# Fitting an antibody to a HicB-like antitoxin

How can an antibody grip a surface where acidic side chains lie among aromatic and greasy ones? Charges and polar groups give up water when they are buried and need new partners, while nonpolar patches call for a close fit. The target that poses this problem is a HicB-like antitoxin domain-containing protein from the Terrabacteria group.

Target sequence: MKYAVVYERTPNNYCAYAPDLPGCISTGKTWDDVREMIQEAITFHLEDMAENGEPVLLPRMSVGDAMAYHVESLSQAGEDIPDLETTFGTVEVEVATATSTAAPA

Starting antibody Fv: VH: QVHLVQSGSELKKPGASVKVSCKASGYTFTRQYIKWVRQAPGQGLEWMGWINTGDGNTAYAQGFTGRFVFSLDTSVDTAFLEISSLKTEDTGIYYCATRGRSRRGGSSYNFGKDRVWGRGTLVTVSS VL: QSVLTQPPSASGTPGQSVNISCSGSSSLMGGVYIYWYQQLPGTAPKLLIYRNKNRPSGVPDRFSGSKSDTSASLAISGLRSEDEADYYCATVIPRQARDLFGGGTKLTVL

The predicted pose of the binder on its target:
């Protein structure tokens, strides 16, 4: 499964978030760090939801949808959050989908 | 059991500094964030920001980007909030909070579900 | 002004049910989870509800949460005198995991 991810360069570090998974973020001192860590954060978020019996949130946003979401989110917080250098991409995550689907013919 | 133990009350004069501690136990300290929350007398909860205990990265709320500094001492599993040039409007209770036990990962974080709170540190700034 | 709006007060009698609302713009509410915290007098906040409707271990099922496109609600059934507290809704903005707290609701049990 591929989730859209937004990457930002902050003054002292890098931050990434997945718009499809609210509260799922990572930080890092380098681009490579933050890209690796957001994959782990997504995996953990999905595992936590599964442990609670919640439906797994499948990827719904394209990169284009994530770009639009990010632009709109600049006005959501009631804070003057500066516009930062931003890159968009996807992260592939393997979700445990081991199911005994319908018996084979 | 997961605990956050905060330092005791402080009485300070304007212009002084204060350093509030938040000692963690019962979970892997470097795999969580610590949030700081202020509550002025008779007021609601006010998010101040967070510090990533794995790499020291921070985010500050807009009103807390100057005189407020988050830091860590990972050798004793402790987070700190330092407030310099204290003003009377800094009077309030300062809480630290975290998600608590992590089942996975290091500096990867899933925010929300802040189930562990310190009891708060009252800072009184008065002439 | 708070981006998440709560009534400043609510009241009920023992055994009654009460709802505490939390509202925001559709663009905010559509992209976030809502959390609820209870703050008993003189104590730290306690997580009651996470991700709209989930209860942590130890929170009784008479506390329940729900969420729509523009609002969320904390329902408390079978009110008890010990439920007299301040209640806060909260969320985490995805960008940089920035928290927002509602202004709080003081619940009085008469």
């Amino acid at each position: 499964m591929k989730y859209a991810v937004v990457y930002e360069r902050t003054p002292n570090n890098y931050c990434a978030y997945a718009p499809d998974l609210p509260g799922c973020i990572s930080t890092g001192k380098t681009w490579d760090d933050v890209r690796e860590m957001i994959q782990e954060a997504i995996t953990f978020h999905l595992e936590d939801m599964a442990e609670n019996g919640e439906p797994v949130l499948l990827p719904r946003m394209s990169v284009g949808d994530a770009m639009a979401y990010h632009v709109e989110s600049l006005s959501q917080a009631g804070e003057d959050i500066p516009d930062l250098e931003t890159t968009f991409g996807t992260v592939e995550v393997e979700v445990a989908t081991a199911t005994s689907t319908a018996a084979p013919a | 059991q997961v605990h956050l133990v905060q330092s005791g009350s402080e009485l300070k004069k304007p212009g002084a500094s204060v350093k509030v501690s938040c000692k963690a136990s019962g979970y892997t300290f470097t795999r969580q964030y610590i949030k700081w929350v202020r509550q002025a007398p008779g007021q609601g909860l006010e998010w101040m920001g967070w510090i990533n205990t794995g790499d020291g990265n921070t985010a500050y709320a807009q009103g807390f980007t100057g005189r407020f500094v988050f830091s860590l001492d990972t050798s004793v599993d402790t987070a700190f909030l330092e407030i310099s040039s204290l003003k009377t409007e800094d009077t309030g209770i300062y809480y630290c909070a975290t998600r608590g036990r992590s089942r996975r990962g290091g500096s990867s974080y899933n925010f929300g579900k802040d189930r562990v709170w310190g009891r708060g540190t009252l800072v009184t700034v008065s002439s | 002004q708070s981006v998440l709006t709560q009534p400043p007060s609510a009241s009920g009698t023992p055994g009654q049910s009460v709802n505490i609302s939390c509202s925001g713009s559709s663009s905010l509410m559509g992209g976030v989870y809502i959390y609820w915290y209870q703050q008993l007098p003189g104590t730290a906040p306690k997580l009651l509800i996470y991700r709209n409707k989930n209860r942590p271990s130890g929170v009784p099922d008479r506390f329940s949460g729900s969420k729509s496109d523009t609002s969320a609600s904390l329902a408390i059934s079978g009110l008890r005198s010990e439920d007299e507290a301040d209640y806060y809704c909260a969320t985490v903005i995805p960008r940089q995991a920035r928290d927002l707290f509602g202004g709080g609701t003081k619940l009085t049990v008469l």

All structures and binding effects here are inferred by computation, not observed. Numbering runs sequentially along each chain rather than following an antibody scheme. Each mutant is made from, and compared with, the best design so far, called the current lead.

## The CDR3 loops and light-chain CDR1

What happens with three light-chain edits together: isoleucine in place of Val32, aspartate in place of Val92 and methionine in place of Pro94? The mutant ranks lower, and the starting design stays the current lead. Proline packs against target Tyr17 and Tyr69, and methionine extends that contact to Ala18, Pro19, Pro22 and Ile25. Positions 32 and 92 only graze target Pro22 and Gly23, before and after. An unpaired charge at 92 may outweigh the extra packing, but the edits cannot be judged separately.

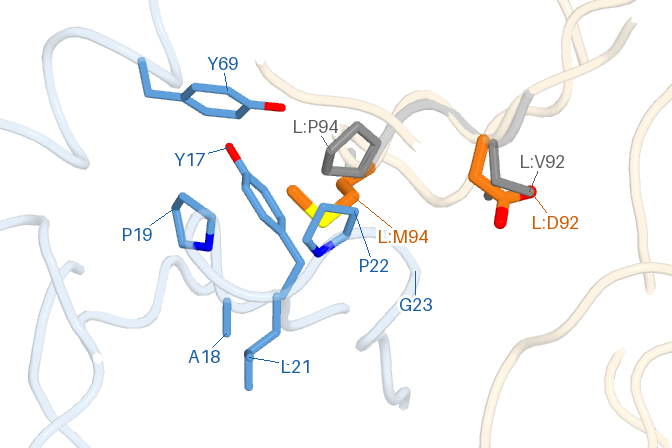
Methionine in place of light-chain Pro94 and aspartate in place of Val92, near target Tyr17, Pro22, Gly23 and Tyr69, with old side chains gray, new ones orange and target residues blue. Each close-up shows one of several predicted models, with close polar atoms joined by dashes; the discussion ignores those that don't recur across predictions.

How does the design fare with phenylalanine in place of heavy-chain Tyr109, arginine in place of light-chain Gly31 and glutamate in place of light-chain Pro94? This combination is predicted to boost binding and becomes the current lead. Tyr109 makes a backbone hydrogen bond with target Ile25, whereas phenylalanine lies against the helix bearing Met37, Glu40, Ala41 and Phe44. Where glycine hardly reaches the target, arginine rests on Tyr69 and forms a salt bridge with Glu72. Glu94 keeps proline's aromatic neighbours and adds a hydrogen bond to target Tyr69. Each change is chemically plausible, but this mutant alone cannot divide the credit.

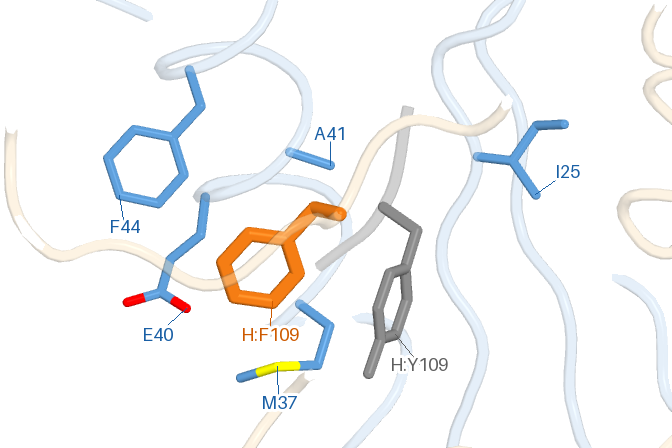
Phenylalanine in place of heavy-chain Tyr109, with target Ile25, Met37, Glu40, Ala41 and Phe44.

What about isoleucine in place of Asn110, in heavy-chain CDR3? The ranking is about the same, so asparagine stays. It packs against target His45, and isoleucine spreads to Phe44 and Asp48 as well. Covering an aromatic ring may help about as much as crowding a carboxylate hurts.

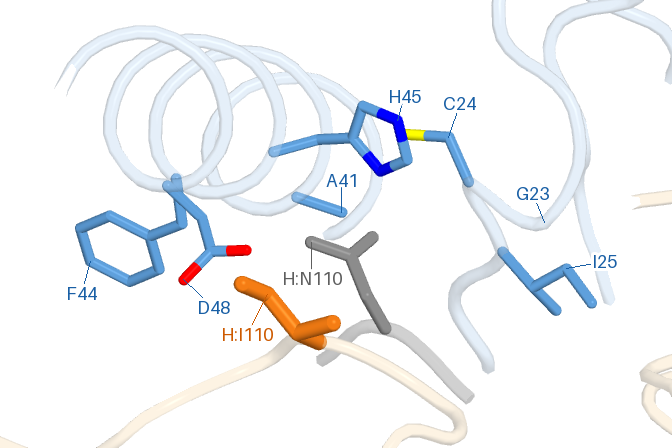
Isoleucine in place of heavy-chain Asn110, with target Phe44, His45 and Asp48.

## Light-chain CDR3

What does arginine in place of light-chain Ile93 do? The mutant is a better predicted binder and takes over as the current lead. Isoleucine only brushes target Ile25, while arginine reaches Glu79, in a target loop, and makes a salt bridge. A long, positive side chain seems to suit this acidic neighbourhood. Light-chain Gln96 also gains a hydrogen bond to target Asn13.

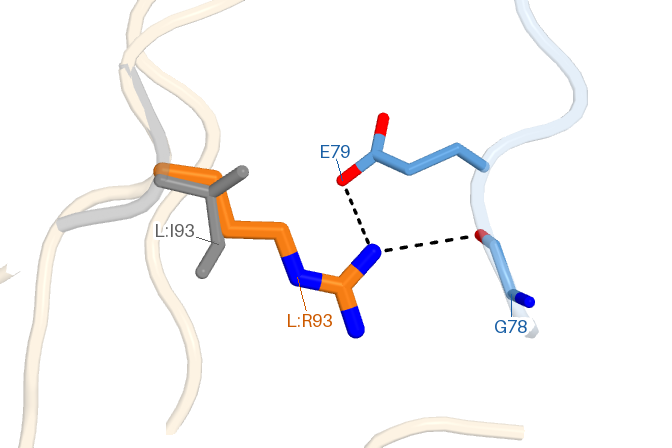
Arginine in place of light-chain Ile93, with target Gly78 and Glu79.

What follows from serine in place of light-chain Arg95? The edit is predicted to diminish binding, and arginine is kept. Arginine pairs with target Glu8 and Glu79, packs against Leu74 and hydrogen-bonds to the backbone of Ile81. Serine manages only a hydrogen bond to Glu8, probably because it lacks both the charge and the reach to link these partners.

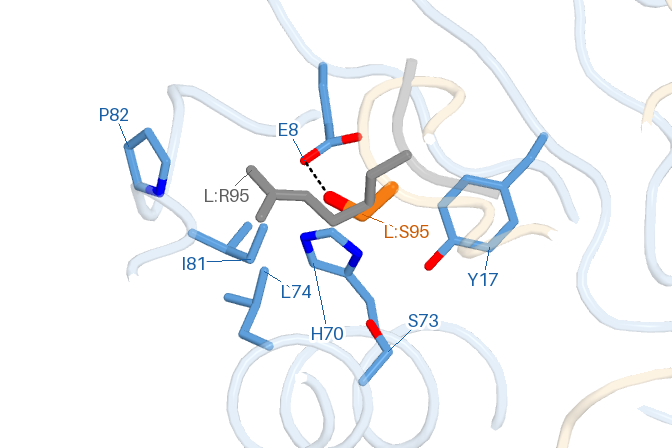
Serine in place of light-chain Arg95, with target Glu8, Tyr17, His70, Leu74 and Ile81.

How does tyrosine in place of light-chain Glu94 compare? It is disfavored by the calculation and is dropped. Glutamate sits against target Tyr17 and Tyr69 and hydrogen-bonds to the latter. Tyrosine packs against Tyr17 and Ile25 but loses Tyr69, and light-chain Arg98 loses its salt bridge to target Glu79. Aromatic surroundings, it seems, do not always call for another ring.

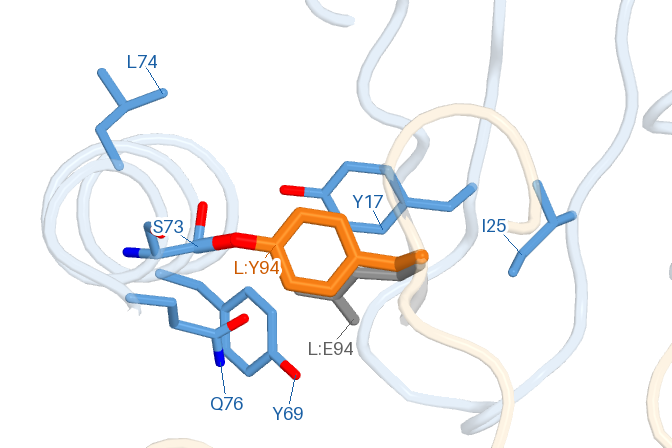
Tyrosine in place of light-chain Glu94, with target Tyr17, Ile25 and Tyr69.

And tyrosine in place of light-chain Arg93? This mutant is expected to be a weaker binder, so the current lead stands. The salt bridge to target Glu79 gives way to glancing contact with Ile25 and Ser73, and light-chain Arg95 loses its hold on target Leu74 and Ile81. Since isoleucine and tyrosine both trail arginine, charge probably matters more here than bulk.

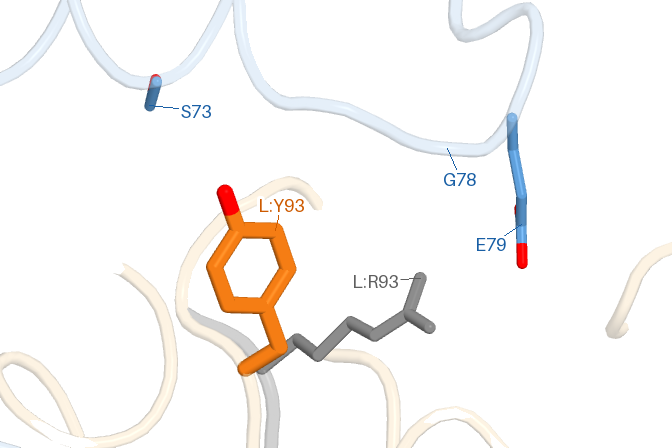
Tyrosine in place of light-chain Arg93, with target Ser73, Gly78 and Glu79.

What is the effect of proline in place of light-chain Glu94, the residue found there at the start? The mutant ranks lower, and glutamate remains. Proline still meets target Tyr17, but the packing and hydrogen bond with Tyr69 disappear. This reversal isolates one of the earlier three edits and supports a contribution from Glu94 itself. Its bond to Tyr69, which methionine, tyrosine and proline all fail to make here, is a likely reason.

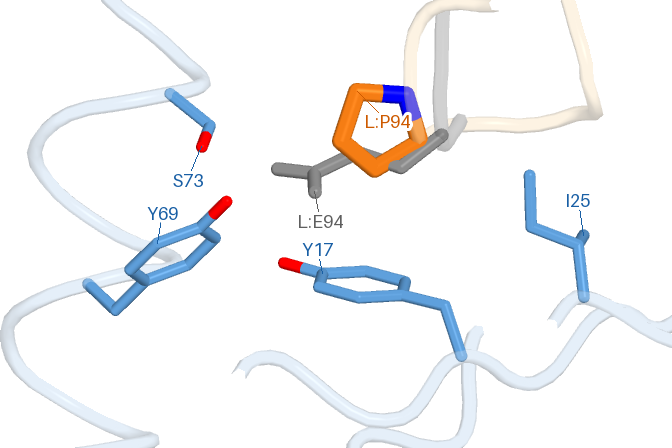
Proline in place of light-chain Glu94, with target Tyr17, Ile25 and Tyr69.

## Around target Ile25 and the acidic helix

What comes of combining asparagine in place of heavy-chain Phe111, tyrosine in place of light-chain Arg51 and serine in place of light-chain Gln96? The result is a poorer predicted binder, and none of the edits is kept. Phe111 packs against target Ile25, while asparagine merely skims Gly23 and Asp48. Tyr51 trades salt bridges with target Asp48 and Glu54 for packing and a hydrogen bond at Asp48. Ser96 still touches target Ile81 but gives up glutamine's hydrogen bonds to Thr10 and Asn13. Any of these losses could contribute.

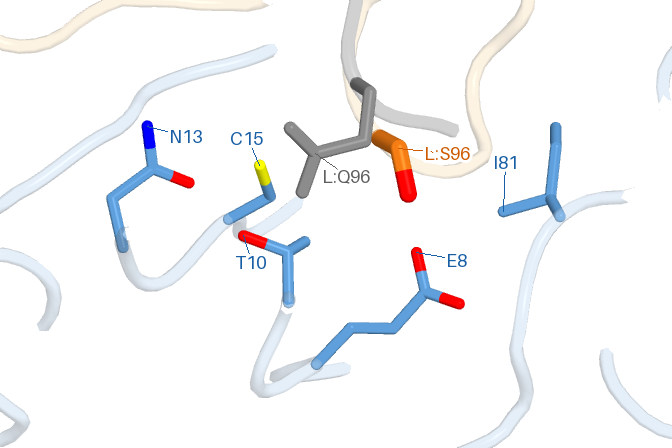
Serine in place of light-chain Gln96, with target Glu8, Thr10, Asn13, Cys15 and Ile81.

What happens with asparagine in place of Arg31, in heavy-chain CDR1? Predicted binding is essentially unchanged, and the current lead keeps its arginine. The salt bridge to target Glu40 goes, and asparagine finds no lasting partner. That charge pair may be worth little more than the hydration it displaces.

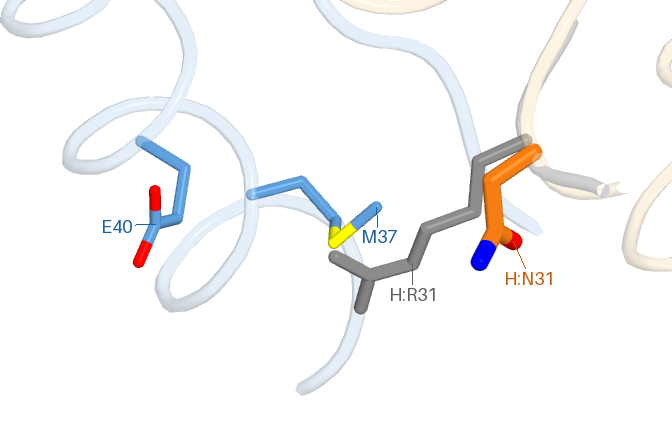
Asparagine in place of heavy-chain Arg31, with target Met37 and Glu40.

How does valine in place of Phe111, in heavy-chain CDR3, fare? The calculation disfavors it, so phenylalanine stays. The ring packs against Ile25, on a target strand, whereas valine scarcely reaches Ile25 or Gly23. Nonpolar character alone appears insufficient: like asparagine before it, valine is probably too small to cover this patch.

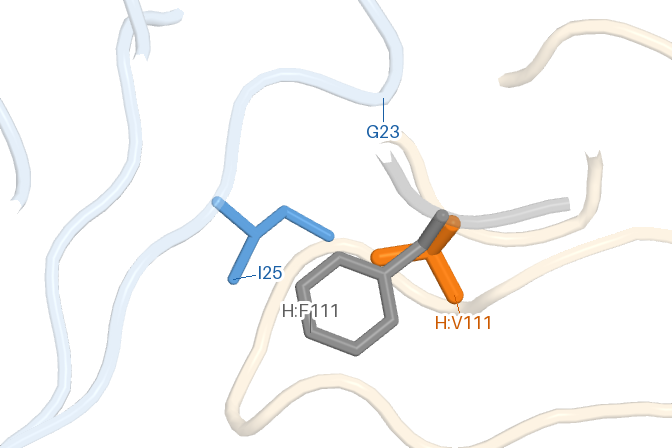
Valine in place of heavy-chain Phe111, with target Gly23 and Ile25.

What about serine in place of Arg51, in light-chain CDR2? The mutant ranks level with the current lead and is not adopted. Arginine's salt bridges to target Asp48 and Glu54 vanish, and serine makes no stable contact. Heavy-chain Arg99 and Lys113 also pair with Asp48, which may make this arginine dispensable. Losing its salt bridges is thus unlikely, by itself, to explain the earlier mutant carrying Tyr51.

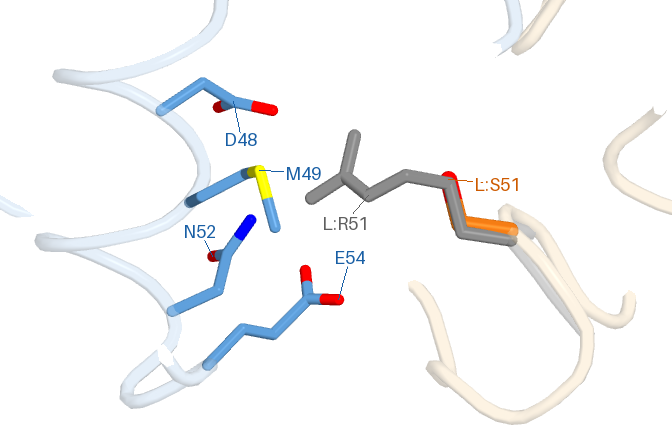
Serine in place of light-chain Arg51, with target Asp48, Asn52 and Glu54.

What does valine in place of Tyr33, in light-chain CDR1, do? The calculation shows no clear preference, and tyrosine is retained. Both side chains pack against Pro22 in a target loop, so a modest nonpolar group appears to be enough.

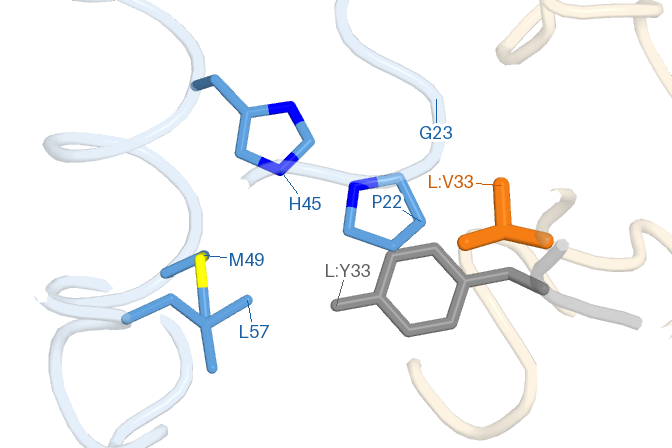
Valine in place of light-chain Tyr33, with target Pro22 and Gly23.

## Heavy-chain CDR2

How does the design respond to tyrosine in place of heavy-chain Asp55? The mutant is expected to be a stronger binder and becomes the current lead. Aspartate packs against target Lys29 and hydrogen-bonds to it through the backbone. Tyrosine keeps that bond, lies against Gly28, Asp33 and Met37, and hydrogen-bonds to Glu36. The ring probably fills space between strand and helix while removing a negative charge near acidic residues. Heavy-chain Asn52 and Asn57 also gain hydrogen bonds to target Thr27.

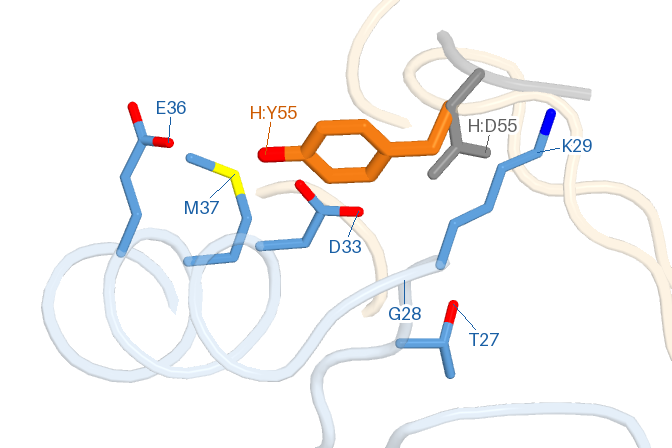
Tyrosine in place of heavy-chain Asp55, with target Gly28, Lys29, Asp33, Glu36 and Met37.

What follows from tyrosine in place of heavy-chain Asn52? It ranks about the same, so asparagine stays. Hydrogen bonds to the side chain and backbone of target Thr27 are exchanged for packing against Met37, apparently an even trade.

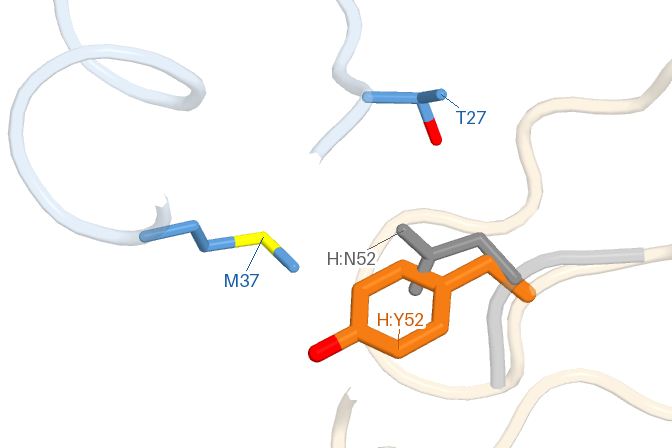
Tyrosine in place of heavy-chain Asn52, with target Thr27 and Met37.

And tyrosine in place of heavy-chain Asn57? This edit is predicted to diminish binding and is left out. Asparagine hydrogen-bonds to target Asn13 and Thr27 and packs against Gly28 and Lys29, while tyrosine only packs against Asn12 and Asn13. Heavy-chain Tyr55 also loses its bond to target Lys29 and its contact with Asp33. The ring may be too bulky for this polar network.

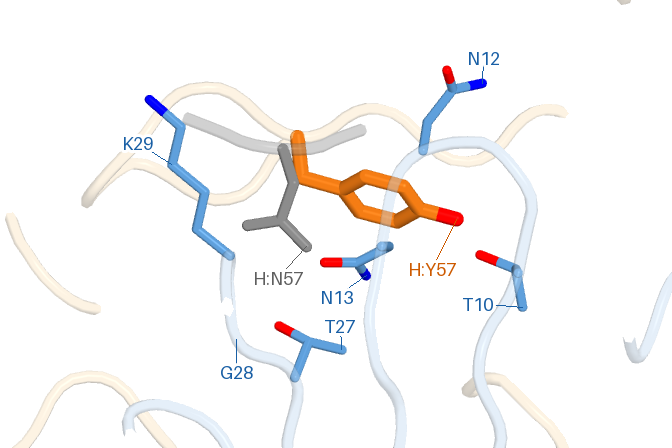
Tyrosine in place of heavy-chain Asn57, with target Asn12, Asn13, Thr27, Gly28 and Lys29.

## The whole interface

The best design carries heavy-chain Tyr55 and Phe109 with light-chain Arg31, Arg93 and Glu94. It ranks far higher than the start, and its interface is predicted with confidence.

Final antibody Fv: VH: QVHLVQSGSELKKPGASVKVSCKASGYTFTRQYIKWVRQAPGQGLEWMGWINTGYGNTAYAQGFTGRFVFSLDTSVDTAFLEISSLKTEDTGIYYCATRGRSRRGGSSFNFGKDRVWGRGTLVTVSS VL: QSVLTQPPSASGTPGQSVNISCSGSSSLMGRVYIYWYQQLPGTAPKLLIYRNKNRPSGVPDRFSGSKSDTSASLAISGLRSEDEADYYCATVRERQARDLFGGGTKLTVL

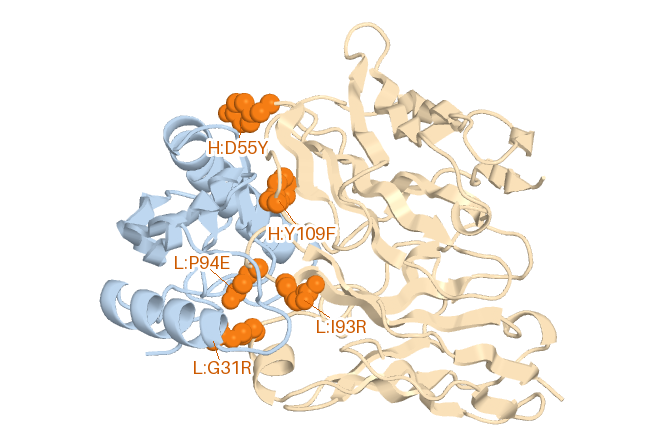
The final complex, with the target pale blue, the antibody pale orange and side chains that differ from the start as orange spheres.

What does this target want from a binder? The predictions favor long, positive side chains facing target Glu8 and Glu79. Light-chain Arg95 reaches both, and arginine is also preferred at light-chain 93, although its salt bridge is absent from the final model. They favor a hydrogen-bond acceptor, light-chain Glu94, at target Tyr69, and a large nonpolar side chain, heavy-chain Phe111, over target Ile25. In heavy-chain CDR2, they favor tyrosine at 55, against target Met37 and Glu36, beside a compact, polar Asn57 that bonds to target Asn13 and Thr27. Heavy-chain Phe109 and light-chain Arg31 belong to a favored combination but are not tested alone.

Heavy-chain 31, 52 and 110 and light-chain 33 and 51 each tolerate the single edit tried, so not every salt bridge or extra contact counts. The edits to avoid, by these predictions, are those that shrink light-chain Arg95 or heavy-chain Phe111, put proline at light-chain 94, or put tyrosine at light-chain 93 or 94 or heavy-chain 57.